The site on this nuclear transport factor 2 family protein poses a mixed chemical problem. Small nonpolar side chains lie among glutamines, glutamates and arginines, spread over helices, strands and loops, so a binder has to cover greasy patches while accommodating polar neighbours that are costly to strip of water.

Target sequence: MMAQDRSPSLLELLRQQEQALHEPGVRRDGTALRCLLHAEFTEIGRSGRRYDLQQMLSLLLSEEPDGAPTPPRIHAQDFELQVLAPDLALLLYRSAHIDAQKQVHRHSRRSSLWQHVGQVWQMRFHQGTACDTFDLIHIA

The starting design is an 82-residue minibinder that meets the site mainly with its strands.

Starting sequence: MIKLSKEYSAYAGKDGEVYYLLIYNPKTDKVTPMFFVDVDGVQRPLGEVVEVPLEEVEEYFEEELEELKEKAKEILEKRREQ

A model of the two together, with the target as the first chain:
Amino acid sequence: MMAQDRSPSLLELLRQQEQALHEPGVRRDGTALRCLLHAEFTEIGRSGRRYDLQQMLSLLLSEEPDGAPTPPRIHAQDFELQVLAPDLALLLYRSAHIDAQKQVHRHSRRSSLWQHVGQVWQMRFHQGTACDTFDLIHIA
Amino acid sequence: MIKLSKEYSAYAGKDGEVYYLLIYNPKTDKVTPMFFVDVDGVQRPLGEVVEVPLEEVEEYFEEELEELKEKAKEILEKRREQ
Repeated sequence: MMAQDRSPSLLELLRQQEQALHEPGVRRDGTALRCLLHAEFTEIGRSGRRYDLQQMLSLLLSEEPDGAPTPPRIHAQDFELQVLAPDLALLLYRSAHIDAQKQVHRHSRRSSLWQHVGQVWQMRFHQGTACDTFDLIHIA
Repeated sequence: MIKLSKEYSAYAGKDGEVYYLLIYNPKTDKVTPMFFVDVDGVQRPLGEVVEVPLEEVEEYFEEELEELKEKAKEILEKRREQ
């Protein structure tokens, strides 16, 4: 029982699944989204607007066709995991967008509830809230 | 063919009645395959979840997928009998 679980720790698994949802390829792939998002998924956006799973799928799958300008990269850091129950985990982190001109904007604190279903974890809830700027780490 | 990299860390699809999602961790060079069956519009997990080295994932995936396709068929057949 040493200090760190390496392979795969729940924190590392959920961070990977969370960041997969930031990838443009995943965000336009309905099969991937339905595997990662719980059937009863809910999100509250930075504007306060609420989305259920179908509304979120419609939003994401309608994003930029081929030939659109390069979308901004989503940067995420400061991941923290709180296991609230055997089947429920809260993942917290900070995010920002880095545009094609390397300008950083849309600084946010993010909260995700991940629910254990069978042998997998699916995102049950997500909320982002605007926050003060912060220094980015681990960027190339 | 499974294509995973730092820029494409997830690979998803369907084969038979099984849906799958593979998540790549570039820090460890390992992949976590996950499998599902669609029951009334809900992706229900199938099988165990294990992490495998990237170089071994295609063989693992092909073997596991074949086993899980039979399990998915059984689950869906029982639904029809109801």

All structures and outcomes here are computed predictions, and none is a measurement. A script chooses the edits and applies them to the running best.

## Mutant 1: S9A+Q43L

Binder loop residue S9 hydrogen-bonds to target E23, and Q43 on the fourth strand rests against target R34. Under S9A+Q43L, interaction with the target is predicted to be favoured, and this mutant becomes the running best.

A9 keeps no steady contact, while L43 covers target R34 and C35. Target R34 also gains a salt bridge with binder D38 and a backbone hydrogen bond with binder G41. Leucine plausibly suits the cysteine and the arginine's nonpolar stem, though neither edit can be credited alone.

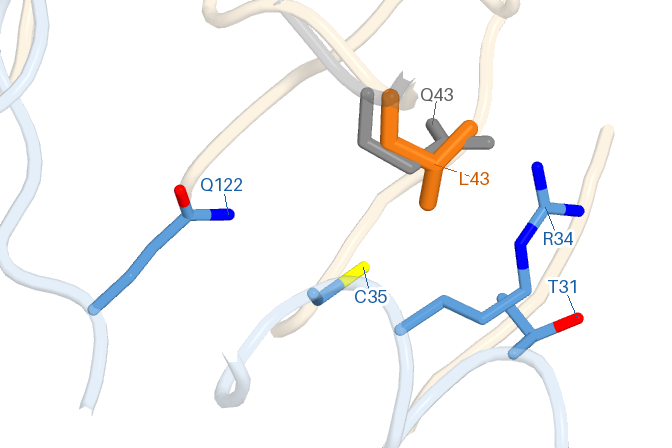
Q43L is shown with the old side chain in gray, the new one in orange, and target T31, R34, C35 and Q122 in blue. These views use one predicted model apiece and draw its polar contacts as dashes; a bond that most other predictions lack is treated as absent in the text.

## Mutant 2: Y8L+V49A

In the binder's loops, Y8 grazes target E23 and V49 leans on target Q119. If Y8L+V49A goes ahead, the running best is expected to remain by far the better binder.

No reliable bound arrangement emerges. Alanine would offer Q119 less surface, but either edit could be responsible.

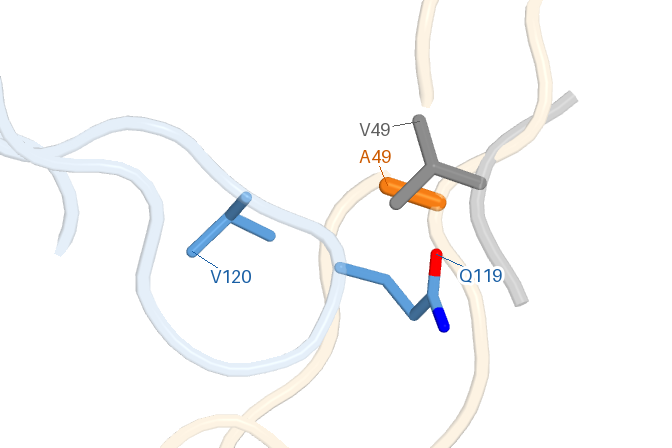
V49A is shown beside target Q119 and V120.

## Mutant 3: A12E+E48R

A12, on the binder's first strand, sits against target T31 and A32, while loop residue E48 brushes target Q119. Seemingly, this mutant's predicted affinity is far lower than that of the running best.

The binder cannot be placed with confidence. Glutamate may be too large and polar for the space that alanine's methyl fills, although E48R could contribute.

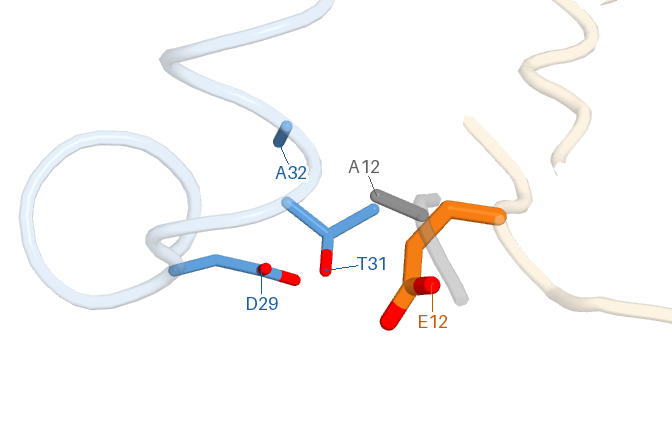
A12E is shown with target D29, T31 and A32.

## Mutant 4: E51Q

Binder loop residue E51 lies against target P8. Under E51Q, modelled interaction with the target is favoured, and the edit joins S9A+Q43L in the running best.

Q51 still touches P8, and the hydrogen bond from binder N25 to target E12 is lost. A neutral amide may sit more easily against proline's nonpolar ring than a carboxylate does, but the contacts alone do not explain the gain.

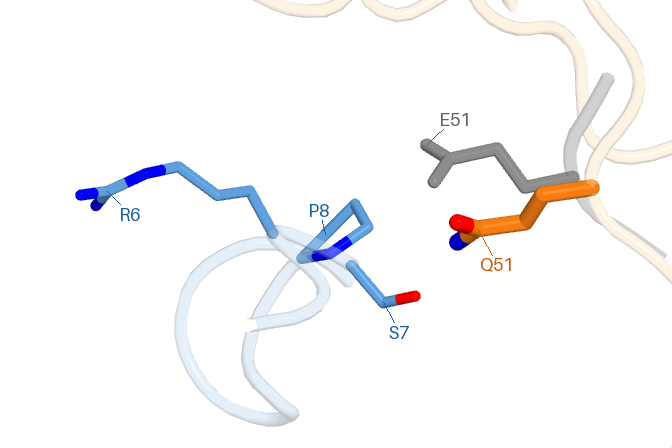
E51Q is shown with target R6, S7 and P8.

## Mutant 5: F36W+K78R

F36, on the binder's third strand, spans target C35 and V120, whereas K78 in the binder's helix has no lasting target contact. With F36W+K78R, the running best is predicted to stay much the stronger binder.

The complex has no dependable pose. A poor fit of the larger indole ring is a reasonable guess, though this pair does not isolate it.

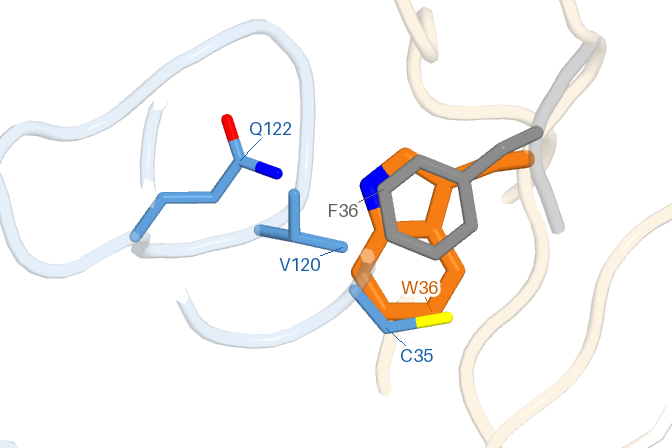
F36W is shown with target C35, V120 and Q122.

## Mutant 6: Y8L

In the current running best, binder loop residue Y8 makes no steady contact with the target. The computed affinity of Y8L appears far lower than that of the running best.

No convincing complex forms, so this edit could also account for mutant 2. The contacts give no reason; perhaps the tyrosine helps shape its loop.

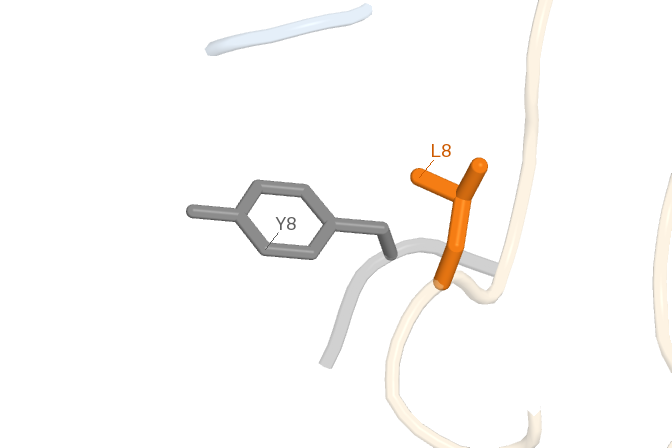
Y8L is shown with the mutant laid onto the earlier design's pose and no target residue near enough to draw.

## Mutant 7: A10S

A10, on the binder's first strand, lightly touches target V26. Under A10S, interaction with the target is predicted to be disfavoured.

S10 hydrogen-bonds to target E23, and binder N25 regains its bond to target E12. These bonds may not repay the cost of taking polar groups out of water.

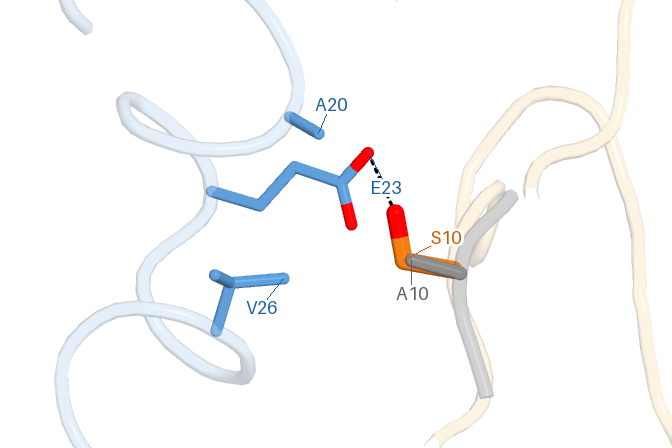
A10S is shown with target A20, E23 and V26.

## Mutant 8: L4H+E7D

Binder loop residues L4 and E7 have no steady partner on the target. If L4H+E7D goes ahead, the running best is expected to be the better binder.

Neither new residue engages the target. Binder Y8 now hydrogen-bonds to target R15 and lies against target Q16, and binder N25 bonds to target E12. These added contacts leave the decline unexplained.

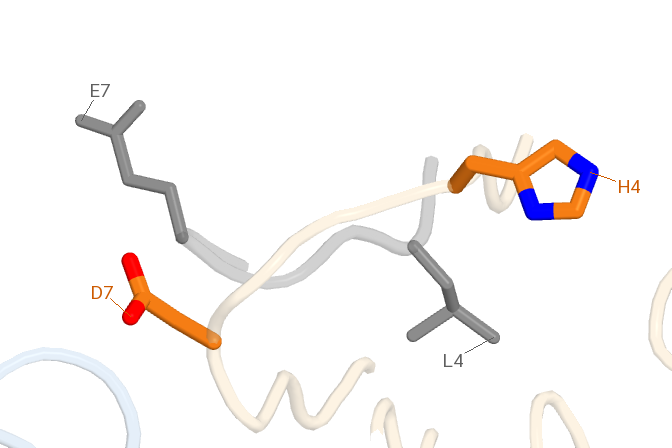
L4H+E7D is shown with the old binder laid onto the new pose and no target residue close enough to draw.

## Mutant 9: S5Y+K78R

Neither S5, in a binder loop, nor K78, in its helix, consistently touches the target. Seemingly, this mutant's modelled affinity falls far below that of the running best.

Both replacements also lack steady contacts, while binder Y8 settles against target Q16. Nothing in these contacts accounts for so large a drop.

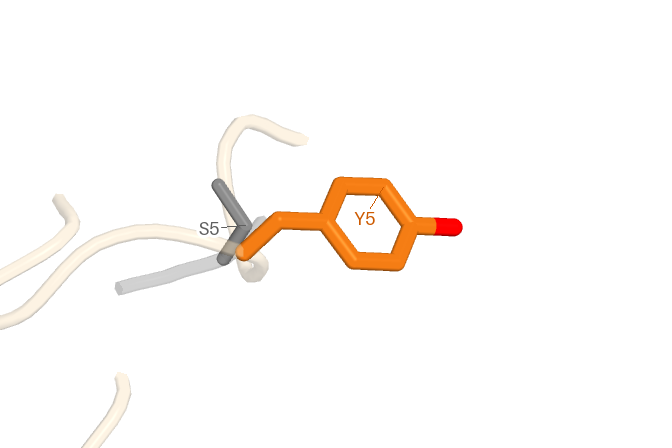
S5Y is shown with no target residue in drawing range.

## Mutant 10: F36W

Binder F36, which rests on target C35 and V120, now changes alone. Under F36W, predicted interaction with the target is strongly disfavoured.

The binder finds no reliable placement, so the loss seen in mutant 5 does not require K78R. Tryptophan is still aromatic, which suggests that ring size and shape matter here.

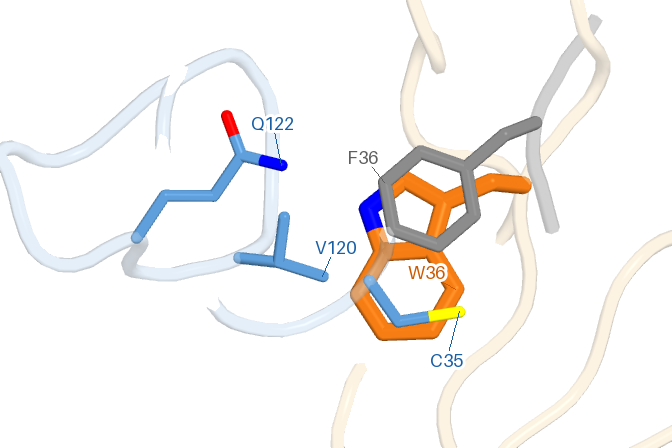
F36W is shown among target C35, V120 and Q122.

## Mutant 11: A12F

The methyl of binder A12 meets target T31 and A32. If A12F goes ahead, the running best is predicted to remain the better binder by a wide margin.

No trustworthy pose results. With both a charged and a nonpolar replacement faring poorly, lack of room against the target helix is the simplest inference.

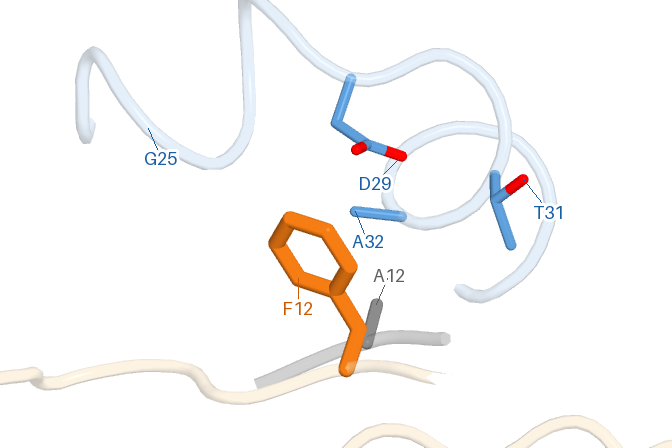
A12F is shown with target G25, D29, T31 and A32.

## Mutant 12: F36N+L43R

Binder F36 and L43 both touch target C35, with F36 also reaching target V120 and L43 target R34. This mutant's computed affinity seems far lower than that of the running best.

Its bound position is uncertain. Asparagine would give up nonpolar coverage, and arginine would put positive charge beside R34; either or both may be responsible.

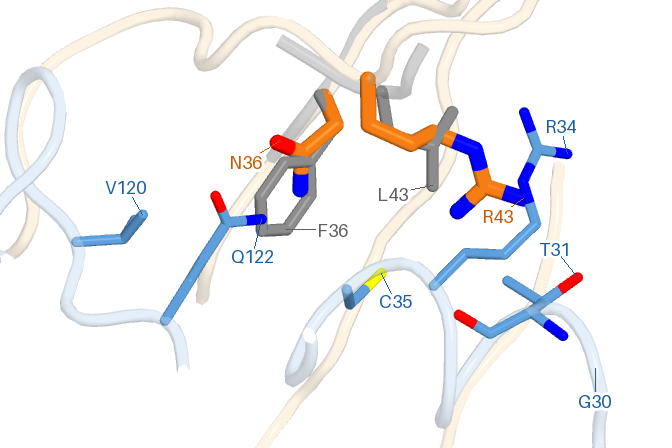
F36N+L43R is shown laid onto the earlier design's pose, with target residues including R34, C35 and V120.

## Mutant 13: Y20V

Y20, on the binder's second strand, only skims target T31 and C35. Under Y20V, interaction with the target is expected to be heavily disfavoured.

The prediction yields no assured complex, which such slight contacts hardly explain. The tyrosine may instead support the binder's own fold.

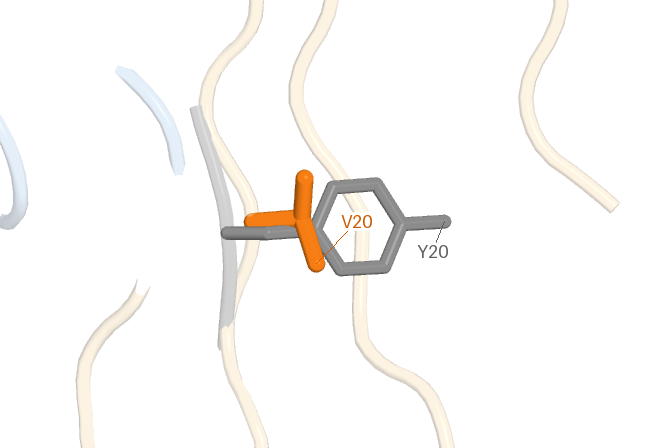
Y20V is shown with no target residue close enough to appear.

## Mutant 14: Y24S+P26V

Y24, on the binder's second strand, makes a backbone hydrogen bond to target Q16, which binder loop residue P26 grazes. With Y24S+P26V, the running best is modelled as much the better binder.

The pose shifts, neither new residue holds a contact, and binder N25 stops resting on Q16 while binder Y8 moves against it. Serine could make the same backbone bond, so the loss probably reflects altered local geometry.

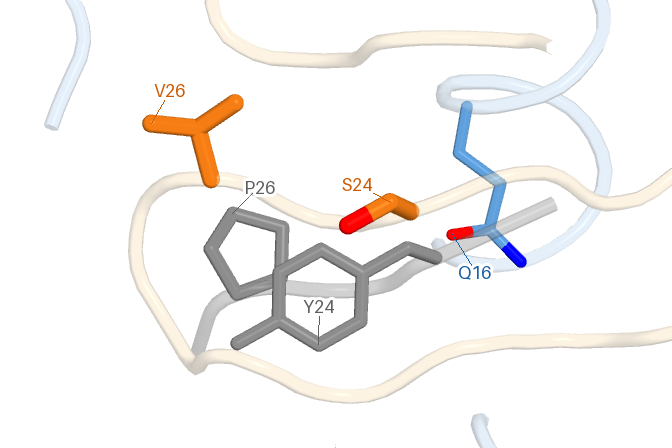
Y24S+P26V is shown with target Q16.

## Mutant 15: F36W+I75E

Binder F36 covers target C35 and V120, and I75 in the binder's helix has no steady target contact. Seemingly, predicted affinity for this mutant is far below that of the running best.

Again there is no dependable pose. F36W alone does the same, so little can be learned about I75E.

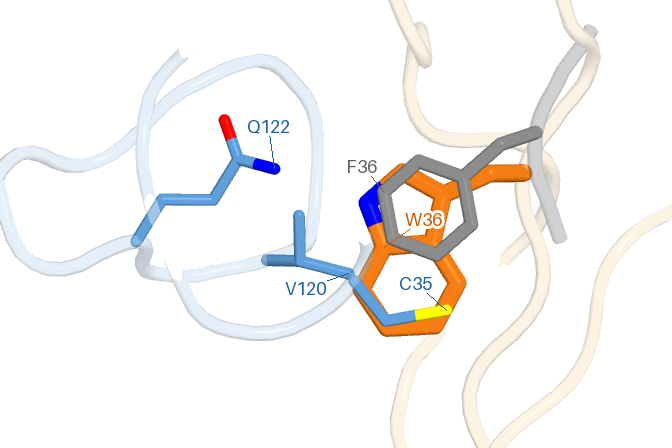
F36W is shown next to target C35, V120 and Q122.

## Mutant 16: I23K+D38S

I23, on the binder's second strand, lies against target Q17, and D38 on the third forms a salt bridge with target R34. Under I23K+D38S, computed interaction with the target is strongly disfavoured.

The binder has no well-supported placement. Lysine may bring charge into a sheltered spot, and serine cannot keep the salt bridge, but their effects are not separated.

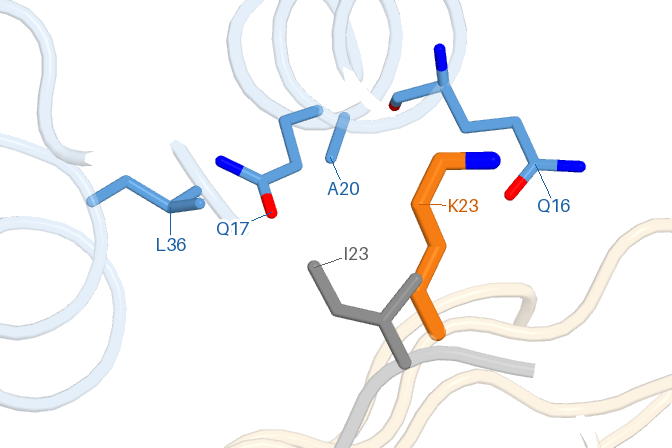
I23K is shown with target Q16, Q17, A20 and L36.

## The overall best

The best design is mutant 4, carrying S9A+Q43L+E51Q. It is predicted to bind far better than the start, and its interface is modelled with confidence.

Final sequence: MIKLSKEYAAYAGKDGEVYYLLIYNPKTDKVTPMFFVDVDGVLRPLGEVVQVPLEEVEEYFEEELEELKEKAKEILEKRREQ

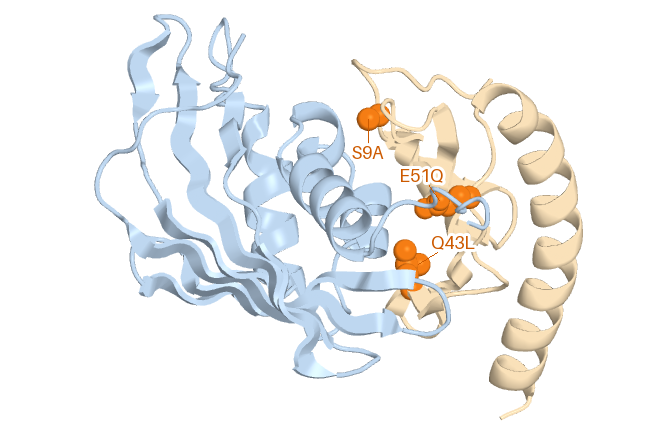
The whole final complex is shown with the target in pale blue, the binder in pale orange, and side chains that differ from the start as orange spheres.

## What this target wants

The predictions favour a closely fitted nonpolar sheet face. Binder position 12 suits a small alanine against target T31 and A32, and position 36 a phenylalanine across target C35 and V120. Binder L21 and L43 also cover C35, while binder M34 and P45 meet V120, although L21, M34 and P45 are never varied.

Around this core, the favoured design holds target R34 with binder L43, the acidic D38 and the G41 backbone. Binder I23, Y24 and N25 engage target Q16 and Q17, and neutral glutamine is preferred to glutamate at binder position 51, beside target P8.

The predictions argue against extra bulk at binder positions 12 and 36, serine at 10, and trading Y8 or Y20 for smaller aliphatic residues, even though those tyrosines scarcely meet the target. They also caution against chasing hydrogen bonds, since mutants that gain them can still be predicted to bind more weakly.